Nanobody substitutions against a FimD/PapC C-terminal domain

The target is a FimD/PapC C-terminal domain-containing protein from Morganellaceae, and the sequence here may be one domain of it. The modelled binding site spans several beta strands and their adjoining loops.

Target sequence: MKKGYKLLITLKTPDNKEIPLGAKATMGGDTEYLVSNFNTLYFIADKEKGDIRVTWKQDGNMQQCIIRYDITGTLPTNGIYITKLNCQREI

Starting binder, a 126-residue nanobody: QVQLVESGGGPVEAGGSLRLSCAASGRTSSIETMAWFRQAPGKEREFLSVLYWSTGSTSIADSVKGRFTMSRDPAKITVYLQMNGLKPEDTAVYYCAADEAYILGPVSLSYLFDDWGQGTQVTVSS

Computed backbone of the complex, before any changes:
């Protein structure tokens, strides 16, 4: 049986700007997920908590932010953990 | 659109108590997270407490733990902040915030909340 936590994440940044459609999200494995419209990310995680790295190109420059999630003790809706999380920019 | 209206603020003497209310109206059926913040003059907006509607669970900031308690009215979309043992440093505008999402991250970041009331003034005299 595959073990995974299905996350549906609305991403927020301090400046409230949209992350471009197609930004790539990963936890360091081979699997990459794509950010969709309205800063929405569907991500299947192995653990209840961890860090997701989101990267994209903007005007030729690589941009990045980190999602630190912890769904411990939360309730899924129809098998999906629906939440809103900060994506913290890295320098 | 959701409208939030805070009430119950006003002047109070140190050591006194106030109960703030926040009533939601409009498209309230989708509200999941509600929170109290405050902002004193010249300071950043400070998180006080959060309630998750689906579970009824609450959490309160360490700075006011033991004095402030958040609760809800199960019959309507209304939350309360009971404030006991008030001090002059509790003087601030108190804000209610709400969101459709189960906000996890972290709730102290006010920009995660989409809906805000206009605030109610609490003034604690010595």
């Amino acid at each position: 049986m595959k073990k995974g936590y299905k996350l549906l994440i609305t991403l927020k940044t301090p400046d409230n700007k949209e992350i471009p459609l197609g930004a790539k999200a990963t936890m360091g494995g081979d699997t990459e997920y794509l950010v969709s419209n309205f800063n929405t990310l569907y991500f299947i995680a192995d653990k209840e908590k961890g860090d997701i790295r989101v990267t994209w190109k903007q005007d030729g420059n690589m941009q990045q932010c980190i999602i630190r999630y912890d769904i411990t003790g939360t309730l899924p809706t129809n098998g999906i953990y629906i939440t809103k999380l900060n994506c913290q920019r890295e320098i | 659109q959701v409208q939030l209206v805070e009430s119950g603020g006003g002047p109070v003497e140190a050591g006194g108590s106030l109960r703030l209310s926040c009533a939601a109206s409009g498209r309230t059926s989708s509200i999941e997270t509600m929170a109290w913040f405050r902002q004193a003059p010249g300071k950043e907006r400070e998180f006080l407490s959060v309630l998750y509607w689906s579970t009824g669970s609450t959490s309160i900031a360490d700075s006011v733990k033991g004095r402030f308690t958040m609760s809800r009215d199960p019959a309507k979309i209304t939350v309360y902040l009971q404030m006991n043992g008030l001090k002059p440093e509790d003087t601030a505008v108190y804000y209610c915030a709400a969101d459709e999402a189960y906000i996890l991250g972290p709730v102290s970041l006010s920009y995660l909340f989409d809906d805000w009331g206009q605030g109610t003034q609490v003034t604690v005299s010595s």

Residues are numbered sequentially along each chain, not by an antibody scheme. Every structure and outcome here is computed, and none has been confirmed by experiment.

At the start, the binder's CDR3 loop makes most of the contacts. Its Asp99 and Asp114 form salt bridges with target Lys84, its residues 101 to 104 lie along the strand bearing that lysine, and its Tyr111 rests on target Thr13 and Pro14. Each mutant is made from and compared with the working design, the best one so far.

Q: Would a mutant with p.Asp99Tyr, p.Tyr102Trp, p.Leu104Asp and p.Asp114Asn be a stronger or a weaker candidate for binding?

A: Weaker, by prediction, so the starting design stays. The mutant has no reliable placement on the target. It removes both acids paired with target Lys84 and puts a charge where binder Leu104 meets target Ile71, Thr74 and Thr83. Either could be costly, but the effects cannot be separated.

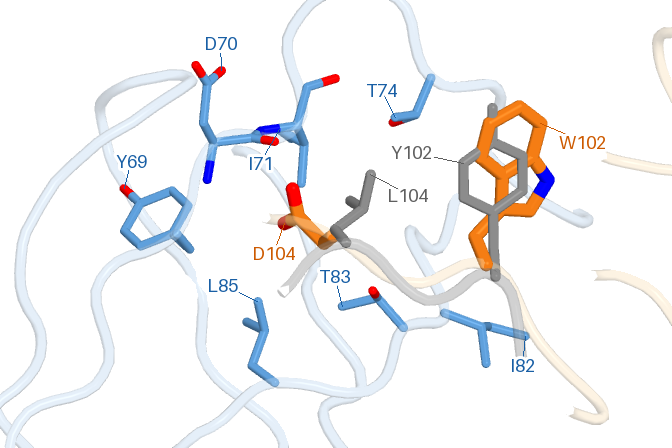
Binder p.Leu104Asp and p.Tyr102Trp are overlaid on the earlier pose near target Ile71, Thr74 and Thr83, with old side chains gray, new ones orange and target residues blue. Dashes in these pictures mark polar contacts in a single prediction; the text follows the consensus of the predictions, so the two can differ.

Q: Verdict on p.Ala101Val?

A: Predicted to be detrimental, and not kept. Binder Ala101 sits against target Lys84, whereas the valine mutant cannot be placed with confidence. A branched side chain may fit poorly in this version of the interface, though no contacts confirm that.

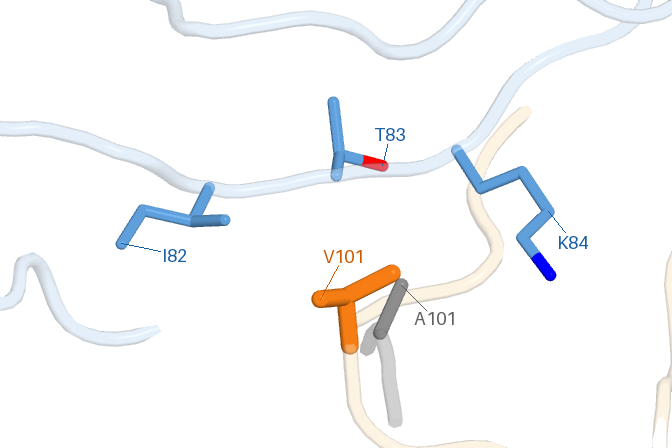
Binder p.Ala101Val is shown with target Ile82, Thr83 and Lys84.

Q: If the binder carried p.Ser57Tyr, would its binding get stronger?

A: Yes, it is predicted to, and this becomes the working design. In the binder's CDR2, Ser57 has no lasting contact, while tyrosine reaches target Thr72 and Gly73. Binder Tyr52 now lies on target Gly73 and Thr74, and binder Thr55 hydrogen-bonds to that glycine's backbone. Some CDR3 contacts lapse, but the broad ring seems to help anchor CDR2 on the target loop.

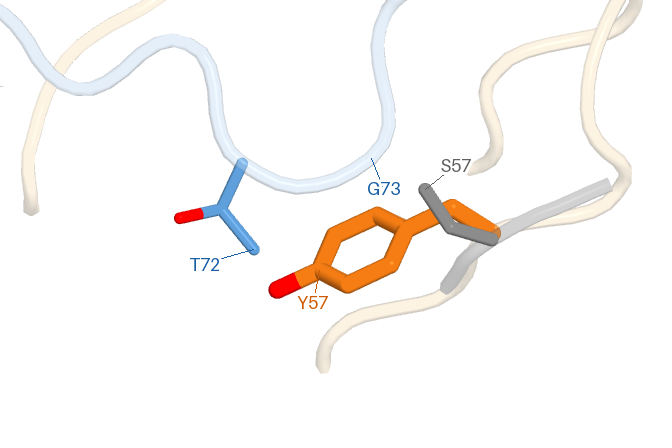
Binder p.Ser57Tyr appears by target Thr72 and Gly73, with the old binder overlaid on the new pose.

Q: Should I expect p.Tyr52Asn to leave binding intact, or change it?

A: Expect a large change for the worse, so tyrosine stays. Binder Tyr52 covers target Gly73 and Thr74, and with asparagine no dependable complex emerges. A short polar amide probably cannot replace the ring's packing surface.

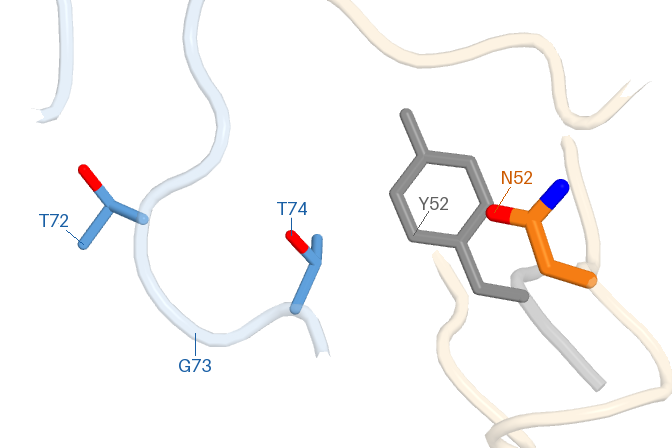
Binder p.Tyr52Asn is shown with target Thr72, Gly73 and Thr74.

Q: Would a mutant with p.Ser54Arg and p.Tyr102Leu be a stronger or a weaker candidate?

A: Much stronger, by prediction, and both substitutions are carried forward. Binder Ser54 only grazes target Leu75. Arginine, a long hydrogen-bond donor, lies against that leucine and bonds to target Thr77 and the backbone of Leu75 and Pro76. Binder Leu102 gives up tyrosine's bond to the target Leu75 backbone but adds packing with target Tyr81, keeping the backbone pairing with target Ile82 and Lys84. Either substitution, or both, could account for the gain.

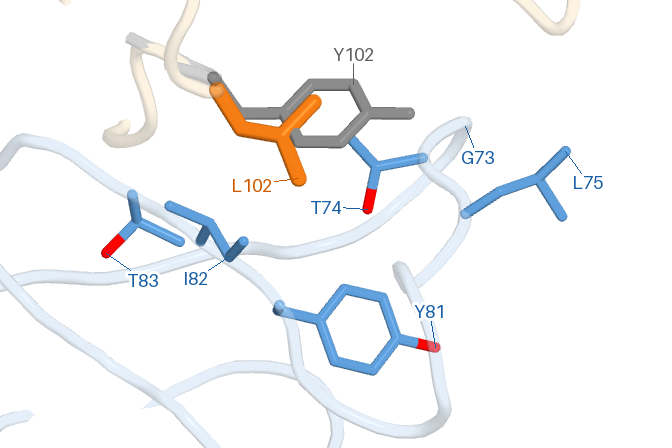
Binder p.Tyr102Leu is shown with target Thr74, Leu75, Tyr81 and Thr83.

Q: Verdict on p.Ala101Val, p.Val107Glu, p.Leu109Ser and p.Tyr111Phe together?

A: Predicted to be beneficial, and all four join the working design. Binder Val101 extends alanine's packing to target Ile82. Binder Phe111 stays on target Lys12, Thr13, Pro14 and Asn86, though without the hydrogen bond to Asn86. Binder Ser109 largely lets go of that asparagine, and position 107 has no regular partner before or after. Since p.Ala101Val alone fares worse in the starting design, it may depend on its surroundings or be offset by its companions.

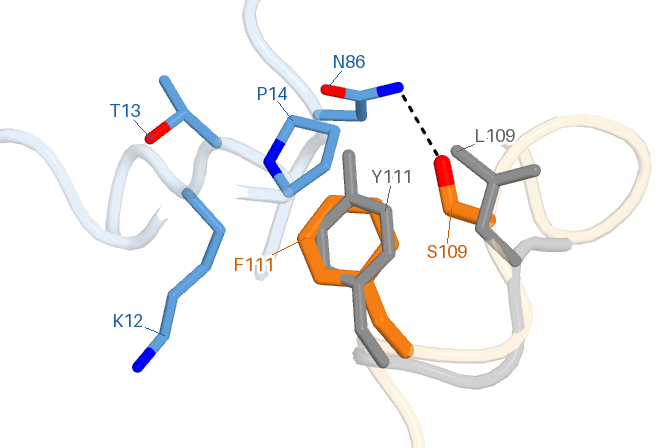
Binder p.Tyr111Phe and p.Leu109Ser appear with target Lys12, Thr13, Pro14 and Asn86.

Q: If the binder carried p.Leu104Gly, would its binding get stronger?

A: No, it is predicted to weaken, and leucine stays. Binder Leu104 nestles against target Asp70, Ile71 and Thr83. Glycine offers a backbone hydrogen bond to target Thr83, and binder Gly105 bonds to target Asp70, but these apparently do not repay the lost hydrophobic packing.

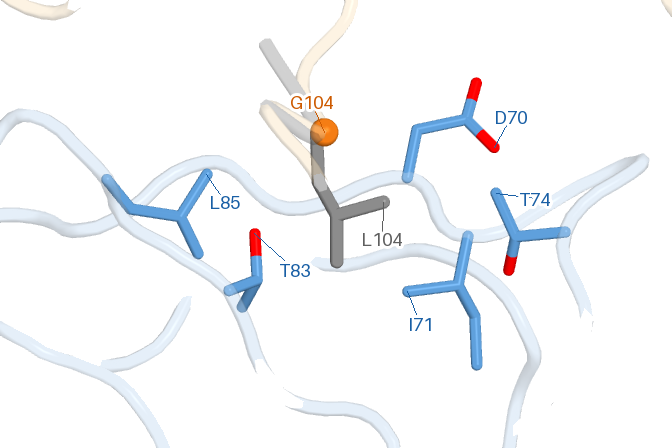
Binder p.Leu104Gly is shown with target Asp70, Ile71 and Thr83.

Q: Should I expect p.Glu32Leu with p.Met34Tyr to leave binding intact, or change it?

A: Expect it to stay about the same, and neither is adopted. In CDR1, binder Glu32 only brushes target Thr77, and leucine makes no consistent contact. Binder position 34 stays out of the interface with either side chain, so there is probably little to gain or lose.

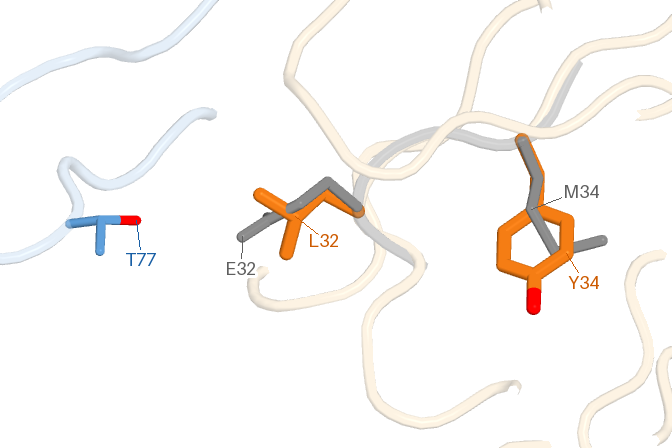
Binder p.Glu32Leu and p.Met34Tyr appear with target Thr77.

Q: Would a mutant with p.Tyr52His and p.Thr55Pro be a stronger or a weaker candidate?

A: Far weaker, by prediction, and it is dropped. Binder His52 still meets target Thr74. Binder Pro55 keeps only its contact with target Leu75, losing threonine's packing on target Gly73 and Thr74 and its bond to the Gly73 backbone. Proline cannot donate a hydrogen bond and may distort CDR2, although histidine could share the blame.

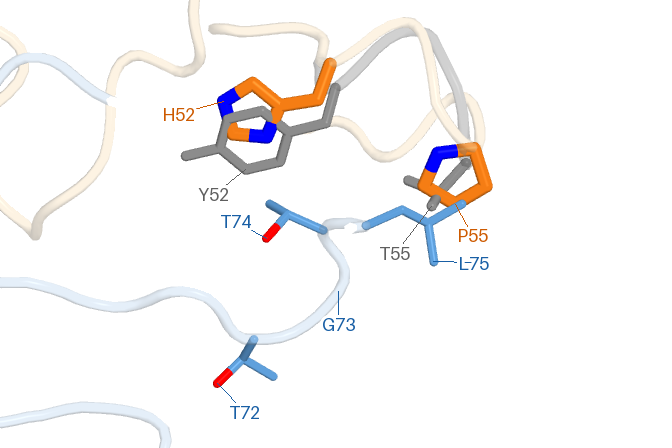
Binder p.Thr55Pro and p.Tyr52His appear with target Thr72 through Leu75.

Q: Verdict on p.Tyr52Asp, p.Arg54Val, p.Tyr57Val and p.Leu104Gly?

A: Predicted to be highly detrimental, and none is kept. Binder Asp52 hardly reaches target Thr74, binder Val54 loses arginine's hydrogen bonds, and binder Val57 loses target Thr72. Binder Gly104 trades packing for backbone bonds. Shortening all these side chains probably loosens the hold of both CDR2 and CDR3.

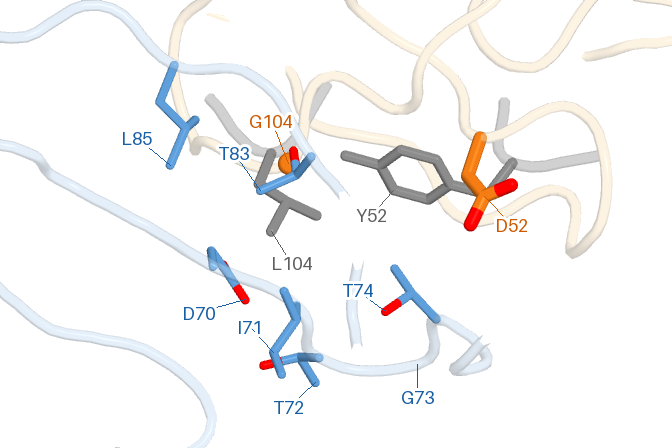
Binder p.Leu104Gly and p.Tyr52Asp appear with target Asp70, Ile71, Thr74 and Thr83.

Q: If the binder carried p.Tyr52Phe, p.Asp99Glu, p.Leu104Val and p.Phe111Val, would its binding get stronger?

A: No, it is predicted to weaken greatly, so the working design stands. The original residues engage target Thr74, Lys84, Ile71 and Pro14 respectively, among others, while the mutant's position is uncertain. Mostly conservative changes may add up across an interface, but no single cause can be identified.

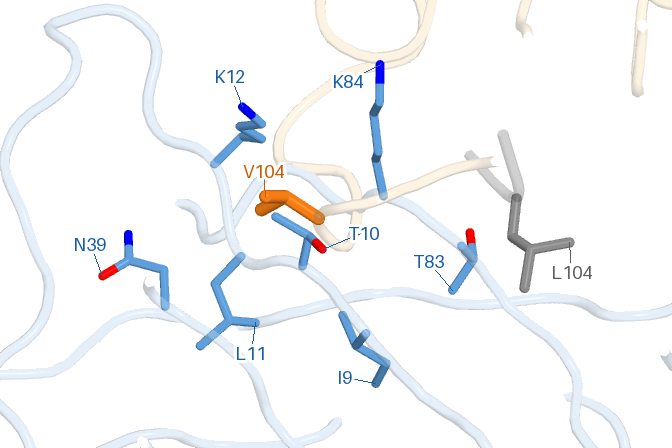
Binder p.Leu104Val is overlaid on the earlier pose, with target Ile9 through Lys12, Asn39, Thr83 and Lys84.

Q: Should I expect p.Glu32Ser, p.Tyr52Thr, p.Val101Tyr and p.Leu102Tyr to leave binding intact, or change it?

A: Expect it to become much worse, so none is retained. Binder Thr52 only skims target Thr74, binder Tyr101 loses target Ile82 and Thr83, and binder Tyr102 loses leucine's packing and the backbone bond to target Ile82. Binder Ser32 forfeits just a marginal contact, but binder Arg54 loses its bonds to target Pro76 and Thr77. The fit seems to suffer along both strand and loop.

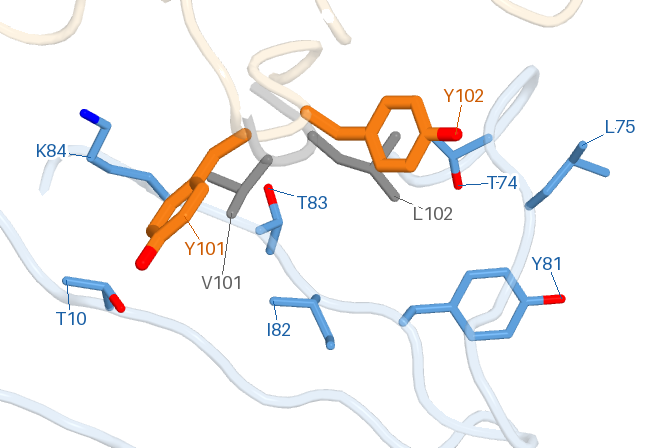
Binder p.Leu102Tyr and p.Val101Tyr appear with target Thr74 and Tyr81 through Lys84.

Q: Would a mutant with p.Tyr52Gln, p.Val101Trp, p.Ile103Trp and p.Leu104Gln be a stronger or a weaker candidate?

A: Much weaker, by prediction, and it is set aside. No trustworthy bound arrangement is found. The tryptophans may crowd the strand around target Lys84, where binder Val101 and Ile103 sit, while the glutamines put polar groups in place of packing on target Thr74 and Ile71.

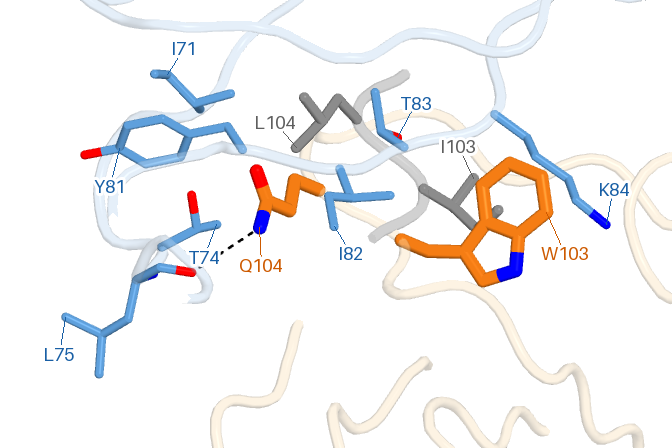
Binder p.Leu104Gln and p.Ile103Trp appear with target Ile71, Thr74, Thr83 and Lys84.

Q: Verdict on p.Tyr52Leu with p.Asp99Glu?

A: Predicted to be strongly detrimental, and neither is kept. Binder Glu99 preserves the salt bridge to target Lys84. Binder Leu52, however, scarcely meets target Thr74, and binder Thr55 loses its hold on target Gly73 and Thr74. This suggests that Tyr52 supports its CDR2 neighbors, though the pair does not isolate it.

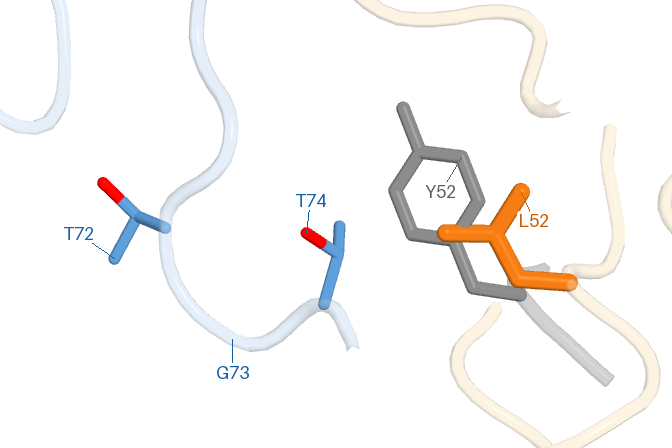
Binder p.Tyr52Leu is shown with target Thr72, Gly73 and Thr74.

Q: If the binder carried p.Tyr57Arg and p.Ile103Phe, would its binding get stronger?

A: No, predicted binding falls sharply, and both are discarded. Binder Arg57 still lies on target Thr72 and Gly73, adding a bond to the Thr72 backbone, and binder Phe103 still meets target Lys84. Packing on target Tyr81 and Leu85 is lost while binder Leu104 gains contacts. These shifts do not readily explain so large a drop.

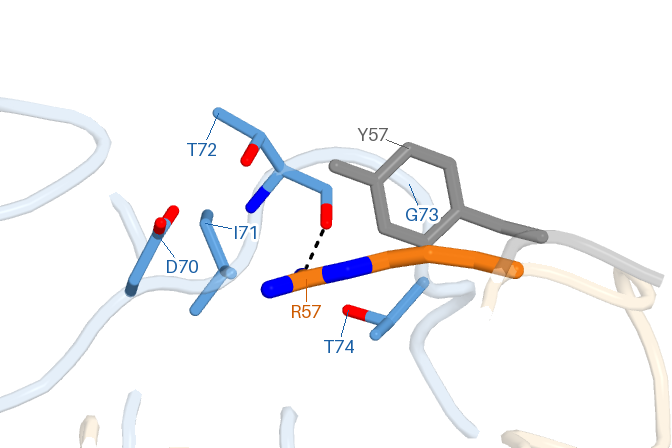
Binder p.Tyr57Arg is shown with target Asp70 through Thr74.

Q: Should I expect p.Met34Trp, p.Tyr57Ser, p.Leu102Tyr and p.Ser109Gly to leave binding intact, or change it?

A: Expect a change for the worse, so the working design remains. Binder Ser57 loses target Thr72, binder Tyr102 exchanges target Tyr81 for Leu75, and binder Leu104 slips off target Ile71. Binder positions 34 and 109 have little or no contact either way, making the reversions at 57 and 102 the likelier causes.

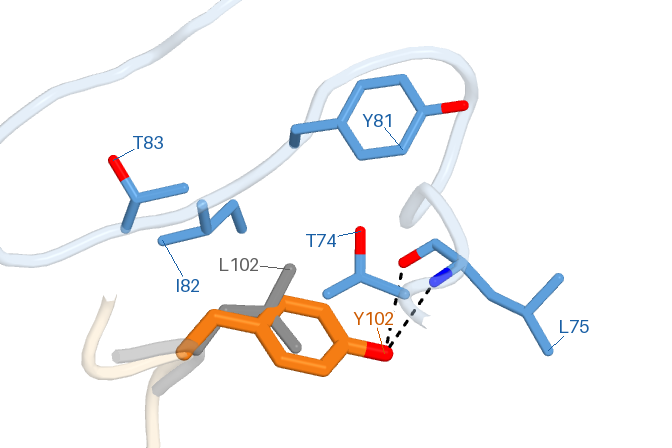
Binder p.Leu102Tyr is shown with target Thr74, Leu75, Tyr81 and Thr83.

Q: Would p.Met34Tyr alone make a stronger or a weaker candidate?

A: Neither; it is predicted to be about equivalent and is not adopted. Neither side chain holds a contact with the target, which probably explains the indifference.

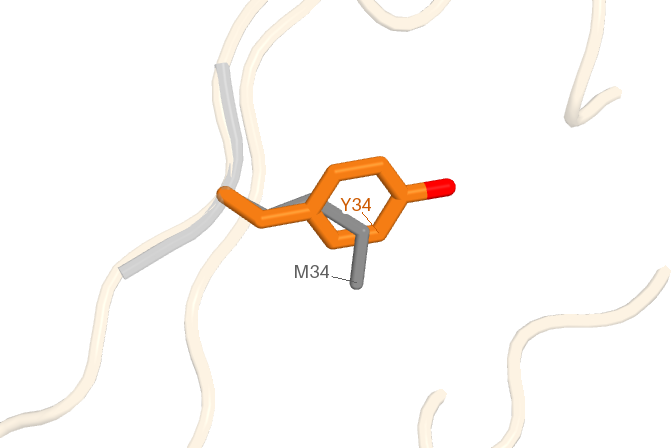
Binder p.Met34Tyr is shown, with no target residue near enough to draw.

The best design overall carries p.Ser54Arg, p.Ser57Tyr, p.Ala101Val, p.Tyr102Leu, p.Val107Glu, p.Leu109Ser and p.Tyr111Phe. It is predicted to bind far better than the start, with a confidently modelled interface.

Final sequence: QVQLVESGGGPVEAGGSLRLSCAASGRTSSIETMAWFRQAPGKEREFLSVLYWRTGYTSIADSVKGRFTMSRDPAKITVYLQMNGLKPEDTAVYYCAADEVLILGPESSSFLFDDWGQGTQVTVSS

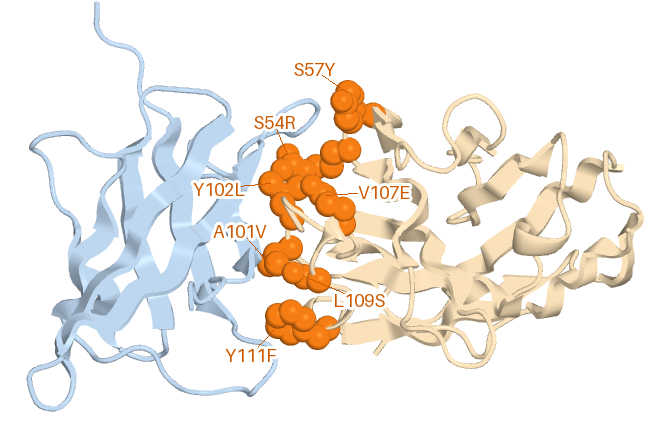
The final complex shows the target in pale blue and the binder in pale orange, with side chains that differ from the start as orange spheres.

The predictions favor a binder that holds both the target's Thr72 to Thr77 loop and its Tyr81 to Asn86 strand. On the loop, they favor tyrosines at binder positions 52 and 57, each supported by a single substitution, alongside the hydrogen-bond donors Arg54 and Thr55. Along the strand, they favor aliphatic side chains at binder positions 101 to 104 and backbone pairing from 102, with the most direct evidence for Leu104. Binder Asp99 and Asp114 supply negative charge for target Lys84, while binder Phe111 and Leu112 provide hydrophobic packing around target Lys12.

The predictions disfavor replacing binder Tyr52, since every mutant that does so fares far worse, and stripping the side chain from position 104. Proline at binder position 55, bulky aromatics at 101 or 103 and loss of the acids also look best avoided, though these appear only in combinations. The CDR1 substitutions tried at 32 and 34 bring no predicted benefit.